Mutations in an antibody Fv designed against ribosomal protein L23

Target, 50S ribosomal protein L23 from Katanobacteria: MIQKPIISEKSMRLATEQVYMFEVSIDSNKKTIANDIESLYGVKPSAVRVQKRIGKSKRVLRAKKTRQTKTRKFAYVVVPKGKSIPGFDKVLEVDETENNES

Starting Fv, numbered sequentially along each chain: VH: EVQLVESGGGVVQPGGSLRLSCVASGFTLSSYSMNWVRQAPGKGLEWVAFVQSGLGFKYYAESVRGRFTISRDDSKNTVFLQMDSLRPEDTAIYYCAKEGRYRSGYSYSYYADHWGQGTLVTVSS VL: QSALTQPASVSGSPGQSITISCTGTTSDVGNFDHVSWYQQHPGKAPKAIIFDVSRRLSGISNRFSGSKFGNTASLTISGLQAEDEADYYCAAHDDNNRTLFGGGTKVTVL

Predicted starting complex, target first:
Amino acid sequence: MIQKPIISEKSMRLATEQVYMFEVSIDSNKKTIANDIESLYGVKPSAVRVQKRIGKSKRVLRAKKTRQTKTRKFAYVVVPKGKSIPGFDKVLEVDETENNES
Amino acid sequence: EVQLVESGGGVVQPGGSLRLSCVASGFTLSSYSMNWVRQAPGKGLEWVAFVQSGLGFKYYAESVRGRFTISRDDSKNTVFLQMDSLRPEDTAIYYCAKEGRYRSGYSYSYYADHWGQGTLVTVSS
Amino acid sequence: QSALTQPASVSGSPGQSITISCTGTTSDVGNFDHVSWYQQHPGKAPKAIIFDVSRRLSGISNRFSGSKFGNTASLTISGLQAEDEADYYCAAHDDNNRTLFGGGTKVTVL
């Protein structure tokens, strides 16, 4: 299950290459993520890569150990060229110059 | 200037293997996706494989899936094509091509903006 | 994995205009504004001439123009010249980020 898009300089740079980053629920897999993307955005992904990040333990109360296991799962979703997912674009004019210089 | 130089072609028997290299210069390879495109003698262009920059997603033509592996080593400005289980129909000139991108409005379009001169692979019994 | 369909050959006299068609499907040419065209002279590597349907690369003559309608893209060469004699390929992407090339069109200048 898609939880939220991850918007950062890195993720916006990845979007210039058709790769979109999301935080997803721990029990999601490539297939469920692809289906969610298609339901949410009307786009079938061409590939999905999943990455699980184990959370670090933190003590919350001294009398009782609480394990802070904010384990997070992320998905890198590749969409077909010519399609896009909104909200990852910020700069409109930079890449045109690169195409014409050598 | 952008330059792409392919190497590693040669003559090999069916079932054999070759590894092609493409050395890039004149641009930051790690910022761009790269293609292999082949052309059999007297025939048209056929896209073979593609590797994205960044996370390195890979895509293959159905005719080579499971037999060819594209890879990149950005620290050496080099893209590779490992070709296994070669068949006579794989005989072709293999080109390395840089993927340019163009932002138009809210999306990008992509095209092979620079090509190498190719390396010949001949698979014959 | 659809192939893009081009005529095998097109010919014209110097000064005339010719058009090369490139027909795909709704899942490639029809659905995306990213059709590109490549020129290849004998013994040479291909060279990009048009991208994003109709945009010319730097240094490409305005005699070359591109368009798209439905599932068909077109390359038009006006004012045909001897140096335009070459093979021309269209390309598009499909829903799986694979590149599709047309079969190529040999242009002959009479």

Nothing was tested in the laboratory, and all structures and effects on binding are model predictions.

Design 1. H:G54S with L:N97R made the starting Fv much less likely to bind, by the model (H: and L: mark heavy- and light-chain residues; unprefixed residues are the target's). H:G54 had only grazed E17, whereas L:N97 in CDR-L3 had hydrogen-bonded to S46 and the backbone of V79 and K81, and rested against P80. The variant could not be placed reliably. Arginine may have been too long for that site, although the mutations were not separated.

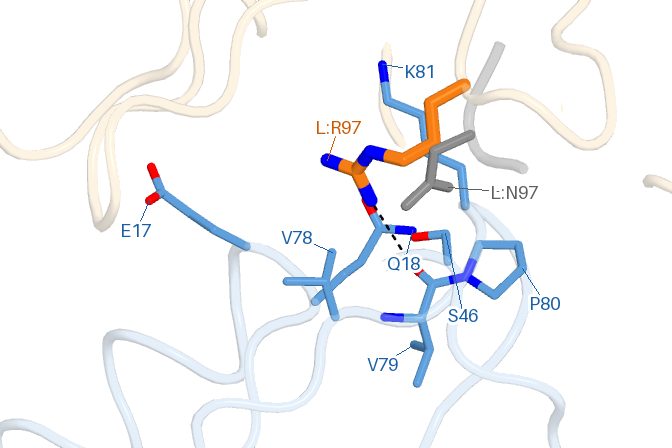
L:N97R near S46, V79, P80 and K81, with the old side chain gray, the new one orange and target residues blue. Only one of the repeated predictions is pictured each time, with dashes for its possible hydrogen bonds; the text goes by what most predictions agree on, which may be fewer bonds.

Design 2. H:R101K and H:G105I, both in CDR-H3, lowered the predicted likelihood of binding. H:R101 had brushed T16, E17 and E98, and H:G105 had no lasting contact. These slight contacts did not explain why the variant's position became uncertain.

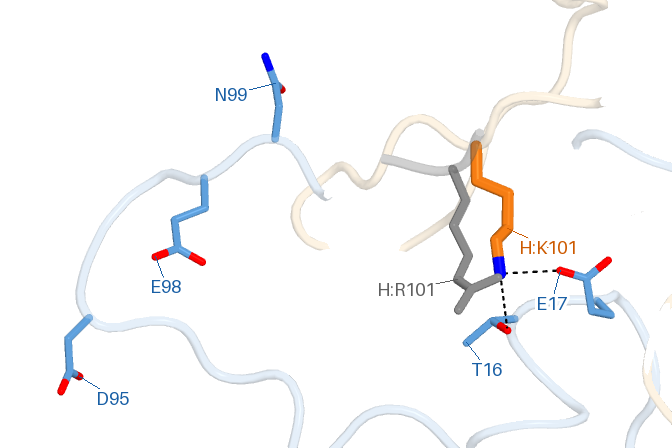
H:R101K with T16, E17 and E98.

Design 3. With H:Y106G, the Fv was more likely to bind, by the model, and this became the working design. The CDR-H3 tyrosine had only skimmed S84 and D89, and glycine stayed marginally in touch with D89. No contact was gained there, so removing a bulky, little-used ring may have helped the loop settle.

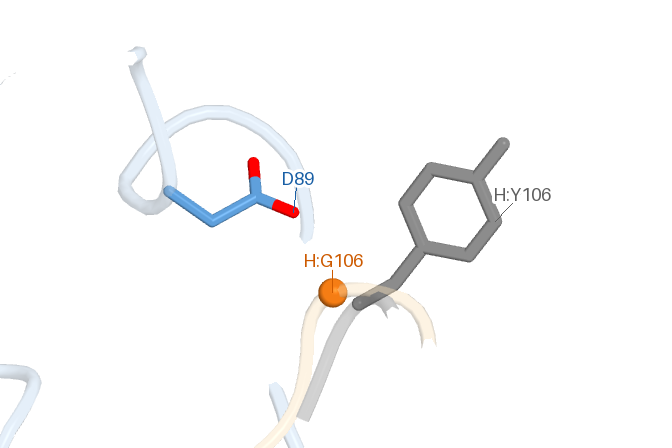
H:Y106G beside D89.

Design 4. Combining H:Y32F and H:Y110W left predicted binding far less likely than for the working design. H:Y32 in CDR-H1 had hydrogen-bonded to E98. H:Y110 in CDR-H3 had hydrogen-bonded to Q18 and the T16 backbone while lying against Q18 and K81. No dependable complex emerged, perhaps because both hydroxyls were lost or because tryptophan was too large.

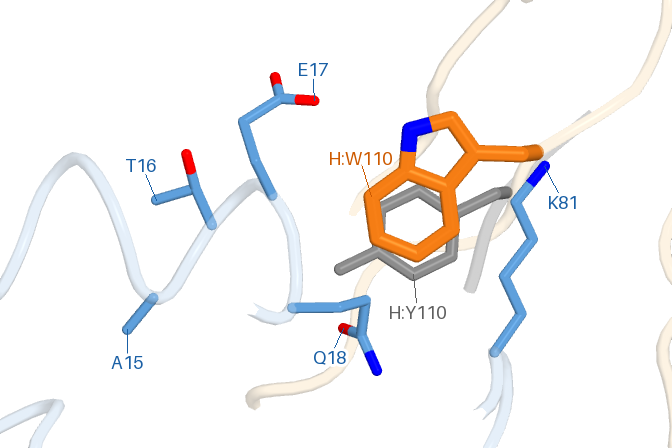
H:Y110W with T16, Q18 and K81.

Design 5. H:Y108H alone made binding much less likely in the model. The CDR-H3 tyrosine had rested on T16, at the end of a target helix, and with histidine the binding mode was unresolved. A smaller, more polar ring presumably covered this surface poorly.

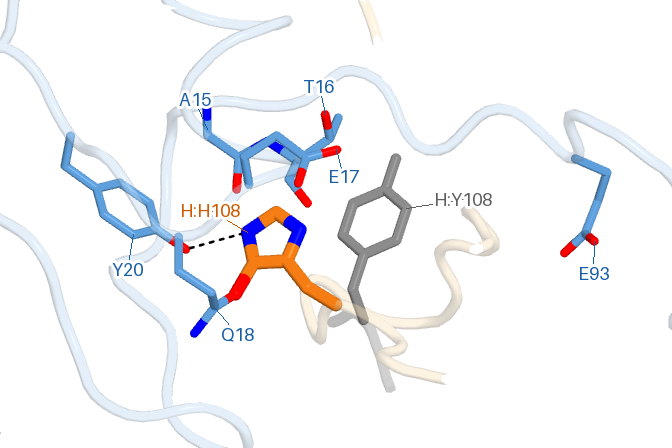
H:Y108H near A15, T16 and E17.

Design 6. The pair H:L55D and L:H93D was far less likely to bind, by the model. H:L55 in CDR-H2 had nestled against L14 and Y76, with a backbone hydrogen bond to R49, and L:H93 had lain against K81. The variant found no convincing orientation. Although both aspartates were introduced near basic residues, burying their charge probably cost more than any attraction repaid.

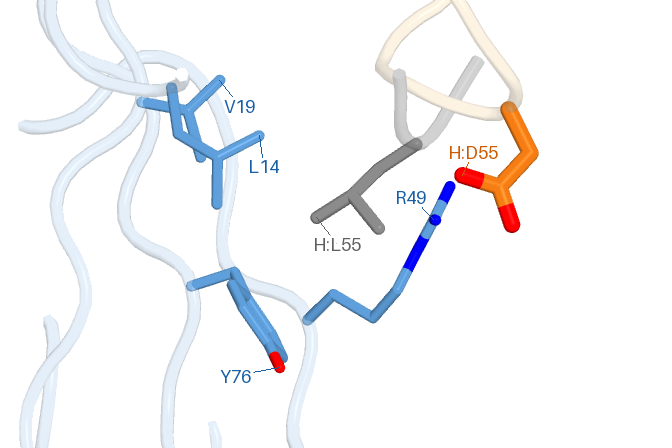
H:L55D laid onto the earlier design's pose, with L14, R49 and Y76.

Design 7. H:G106N left the predicted likelihood of binding essentially unchanged, and glycine was retained. In place of glycine's faint contact with D89, the asparagine formed a backbone hydrogen bond to S84, while L:H34 lost its packing against G82. The position thus seemed to tolerate a modest side chain without requiring one.

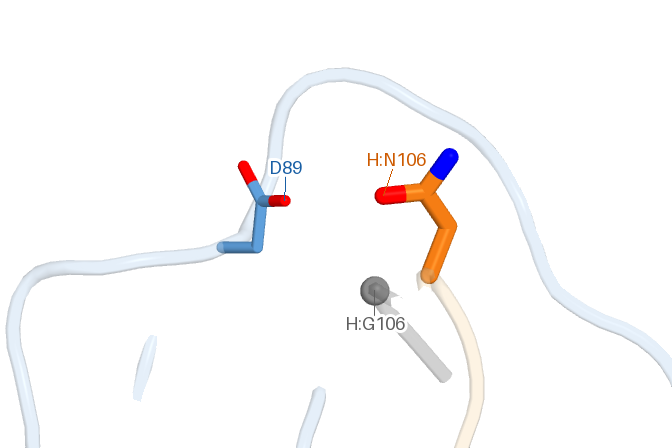
H:G106N beside D89.

Design 8. After H:E99N and L:N97S, the model rated binding much less likely. H:E99 in CDR-H3 had formed a salt bridge with K81, despite sitting near the like-charged E17, and L:N97 had held S46 and the V79–K81 stretch. The complex became ill-defined. Neutral asparagine could not preserve the salt bridge, and serine may have been too short to replace L:N97; either could have been responsible.

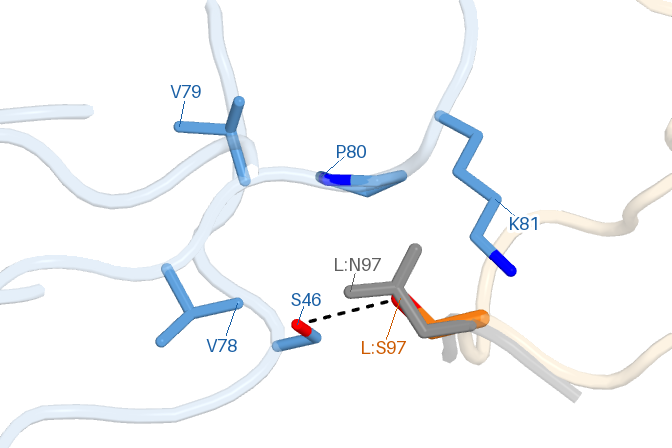
L:N97S with S46, V79, P80 and K81.

Design 9. H:S53A together with L:R56K was less likely to bind, by the model. H:S53 in CDR-H2 had hydrogen-bonded to E17, which alanine merely touched. The lysine in CDR-L2 lost the arginine's fleeting contacts with N100 and E101, and L:H34 lost a hydrogen bond to the G82 backbone. Depriving the E17 carboxylate of a hydroxyl partner was a plausible cause.

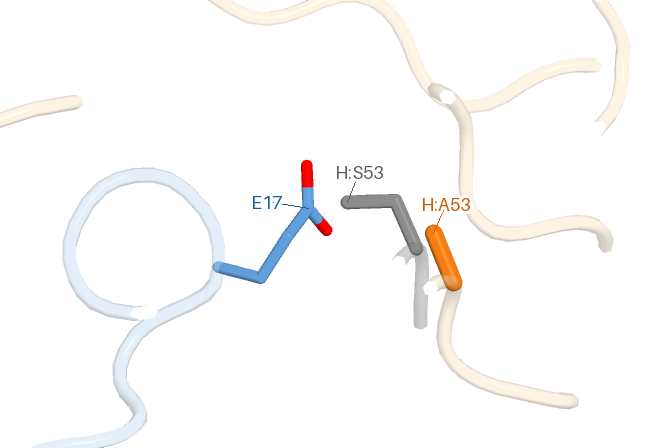
H:S53A beside E17.

Design 10. H:Q52I and H:A112L raised the modelled likelihood of binding, and both entered the working design. In CDR-H2, glutamine's hydrogen bond to the E17 backbone gave way to isoleucine packing against V19. H:112 had no stable target contact before or after. H:Y59 came to rest on S46, and L:N97 replaced H:Y110 as a hydrogen-bond partner of Q18, while contacts of L:F32 with K81 and L:H34 with the G82 backbone lapsed. A nonpolar match to V19 may have helped, though an indirect effect of H:L112 remained possible.

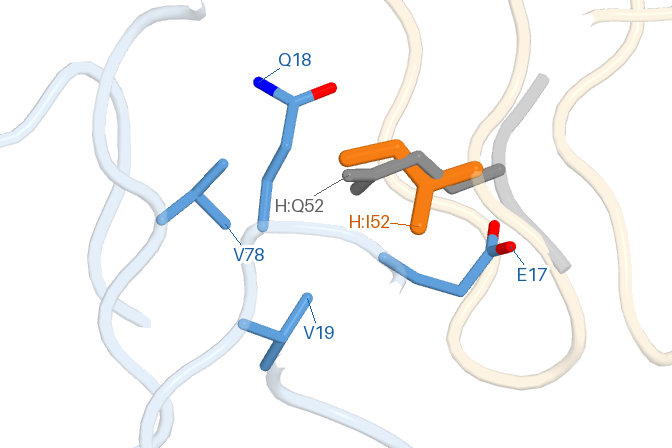
H:Q52I with E17, Q18 and V19.

Design 11. H:Y32F paired with L:N97D made the new working design far less likely to bind, by the model. H:Y32 had by now been only loosely near E17 and E96, but L:N97 had hydrogen-bonded to Q18 and the K81 backbone and contacted P80. The variant's placement was unreliable. Aspartate keeps asparagine's shape but lacks its hydrogen-bond donor, which may have mattered.

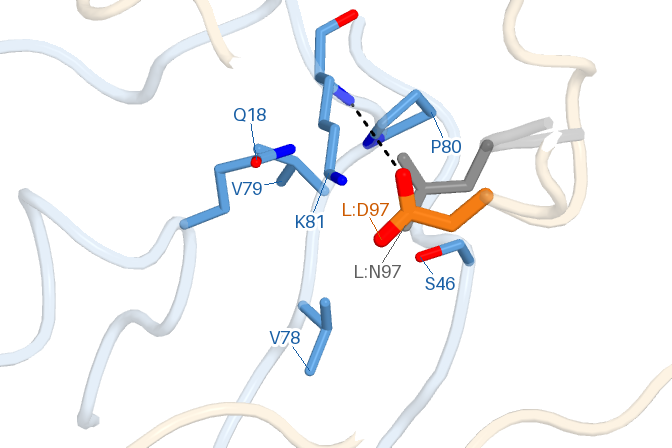
L:N97D with Q18, P80 and K81.

Design 12. Predicted binding became much less likely with H:Y102D and H:Y108L. These CDR-H3 tyrosines had leaned on N99 and T16, respectively, and without them the model settled on no clear complex. As in design 5, the T16 surface seemed to favor tyrosine, although the added charge near the target's acidic tail may also have hurt.

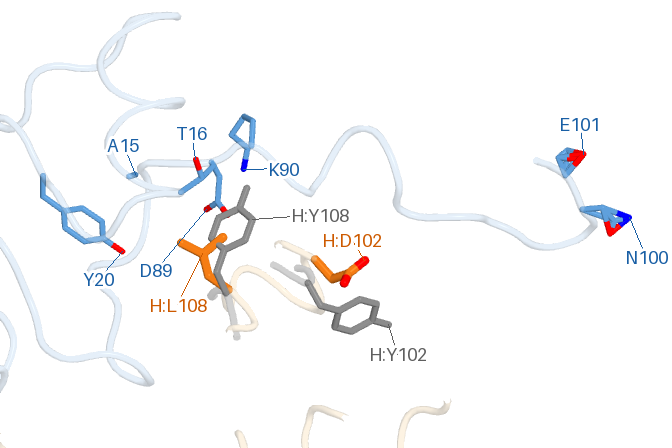
H:Y108L and H:Y102D with T16, D89, N100 and E101.

Design 13. H:G54V with H:S107G was more likely to bind, by the model, and both were carried forward. Valine reached L14, whereas the CDR-H2 glycine had made no consistent contact. H:107 only grazed S84 in either form, and H:R101 lost a salt bridge to E17. Added hydrophobic contact probably contributed, though so might a more flexible CDR-H3.

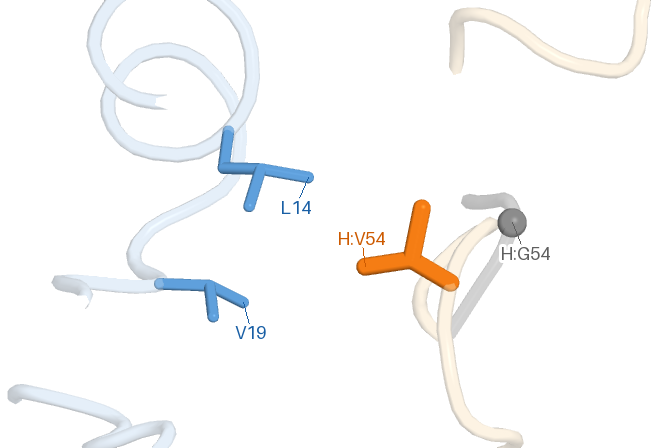
H:G54V with L14 and V19.

Design 14. H:F57Y plus L:D95W sharply reduced the predicted likelihood of binding. The CDR-H2 tyrosine kept phenylalanine's contacts with V19, A47, R49 and V78. The CDR-L3 tryptophan lay against V43, K44 and K83, where aspartate had just brushed P80. Other contacts appeared, including the H:R101 salt bridge to E17, but H:S33 lost its backbone hydrogen bond to E17, H:I52 left V19, and H:Y110 no longer packed against T16. Either enlarged side chain may have shifted the Fv off its central contacts.

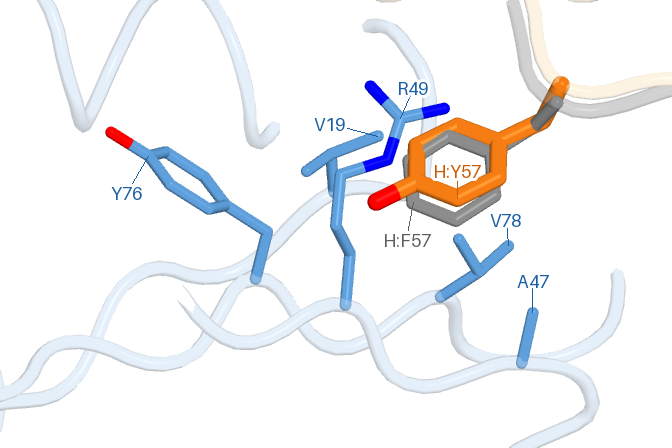
H:F57Y with V19, A47, R49 and V78.

Design 15. With H:I52R and H:L112M, binding was far less likely, by the model. Arginine traded isoleucine's packing against E17 and V19 for a hydrogen bond to the E17 backbone, and H:112 stayed clear of the target. H:F57 lost A47 and H:Y59 lost S46, despite new contacts of H:L55 with L14, H:R101 with E17 and L:N97 with S46. Together with design 10, this suggested a preference for a nonpolar residue at H:52, although H:112 changed both times.

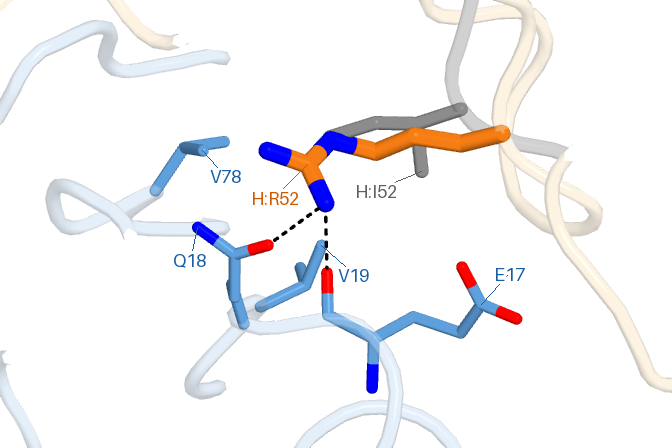
H:I52R with E17, Q18 and V19.

Design 13 was the best overall, carrying H:Q52I, H:G54V, H:Y106G, H:S107G and H:A112L. By the model, it was far more likely to bind than the starting Fv, although its interface was predicted with only moderate confidence.

Final sequence: VH: EVQLVESGGGVVQPGGSLRLSCVASGFTLSSYSMNWVRQAPGKGLEWVAFVISVLGFKYYAESVRGRFTISRDDSKNTVFLQMDSLRPEDTAIYYCAKEGRYRSGGGYSYYLDHWGQGTLVTVSS VL: QSALTQPASVSGSPGQSITISCTGTTSDVGNFDHVSWYQQHPGKAPKAIIFDVSRRLSGISNRFSGSKFGNTASLTISGLQAEDEADYYCAAHDDNNRTLFGGGTKVTVL

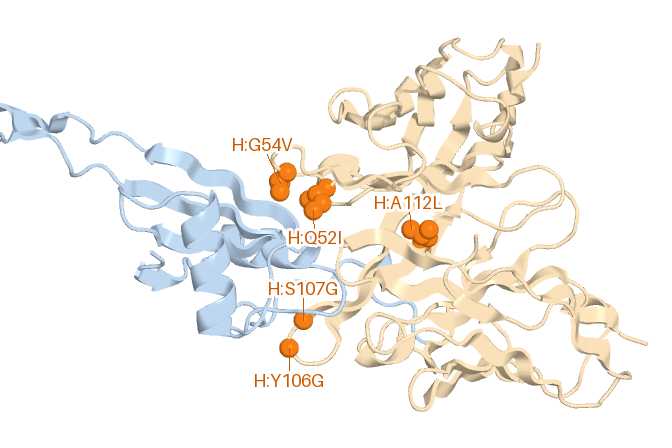
The final complex, with the target pale blue, the Fv pale orange and side chains that differ from the start as orange spheres.

The predictions favored nonpolar CDR-H2 residues (H:I52, H:V54, H:L55 and H:F57) over the target patch formed by L14, V19, A47, Y76 and V78. Beside it, they favored a hydroxyl at H:53 for E17 and tyrosines at H:108 and H:110 around T16 and Q18. K81 was held by the acidic H:E99 and the rings of H:F50, H:Y110, L:H34 and L:H93, with the neutral amide of L:N97 linking its backbone to Q18. Glycine or asparagine suited H:106. The changes to avoid, by the model, were charge on the nonpolar patch, loss of the CDR-H3 tyrosines that contacted the target steadily, replacement of L:N97 and added bulk that displaced central contacts. Only the preferences at H:106 and H:108 rested on single mutations; the rest were inferred from paired changes and modelled contacts.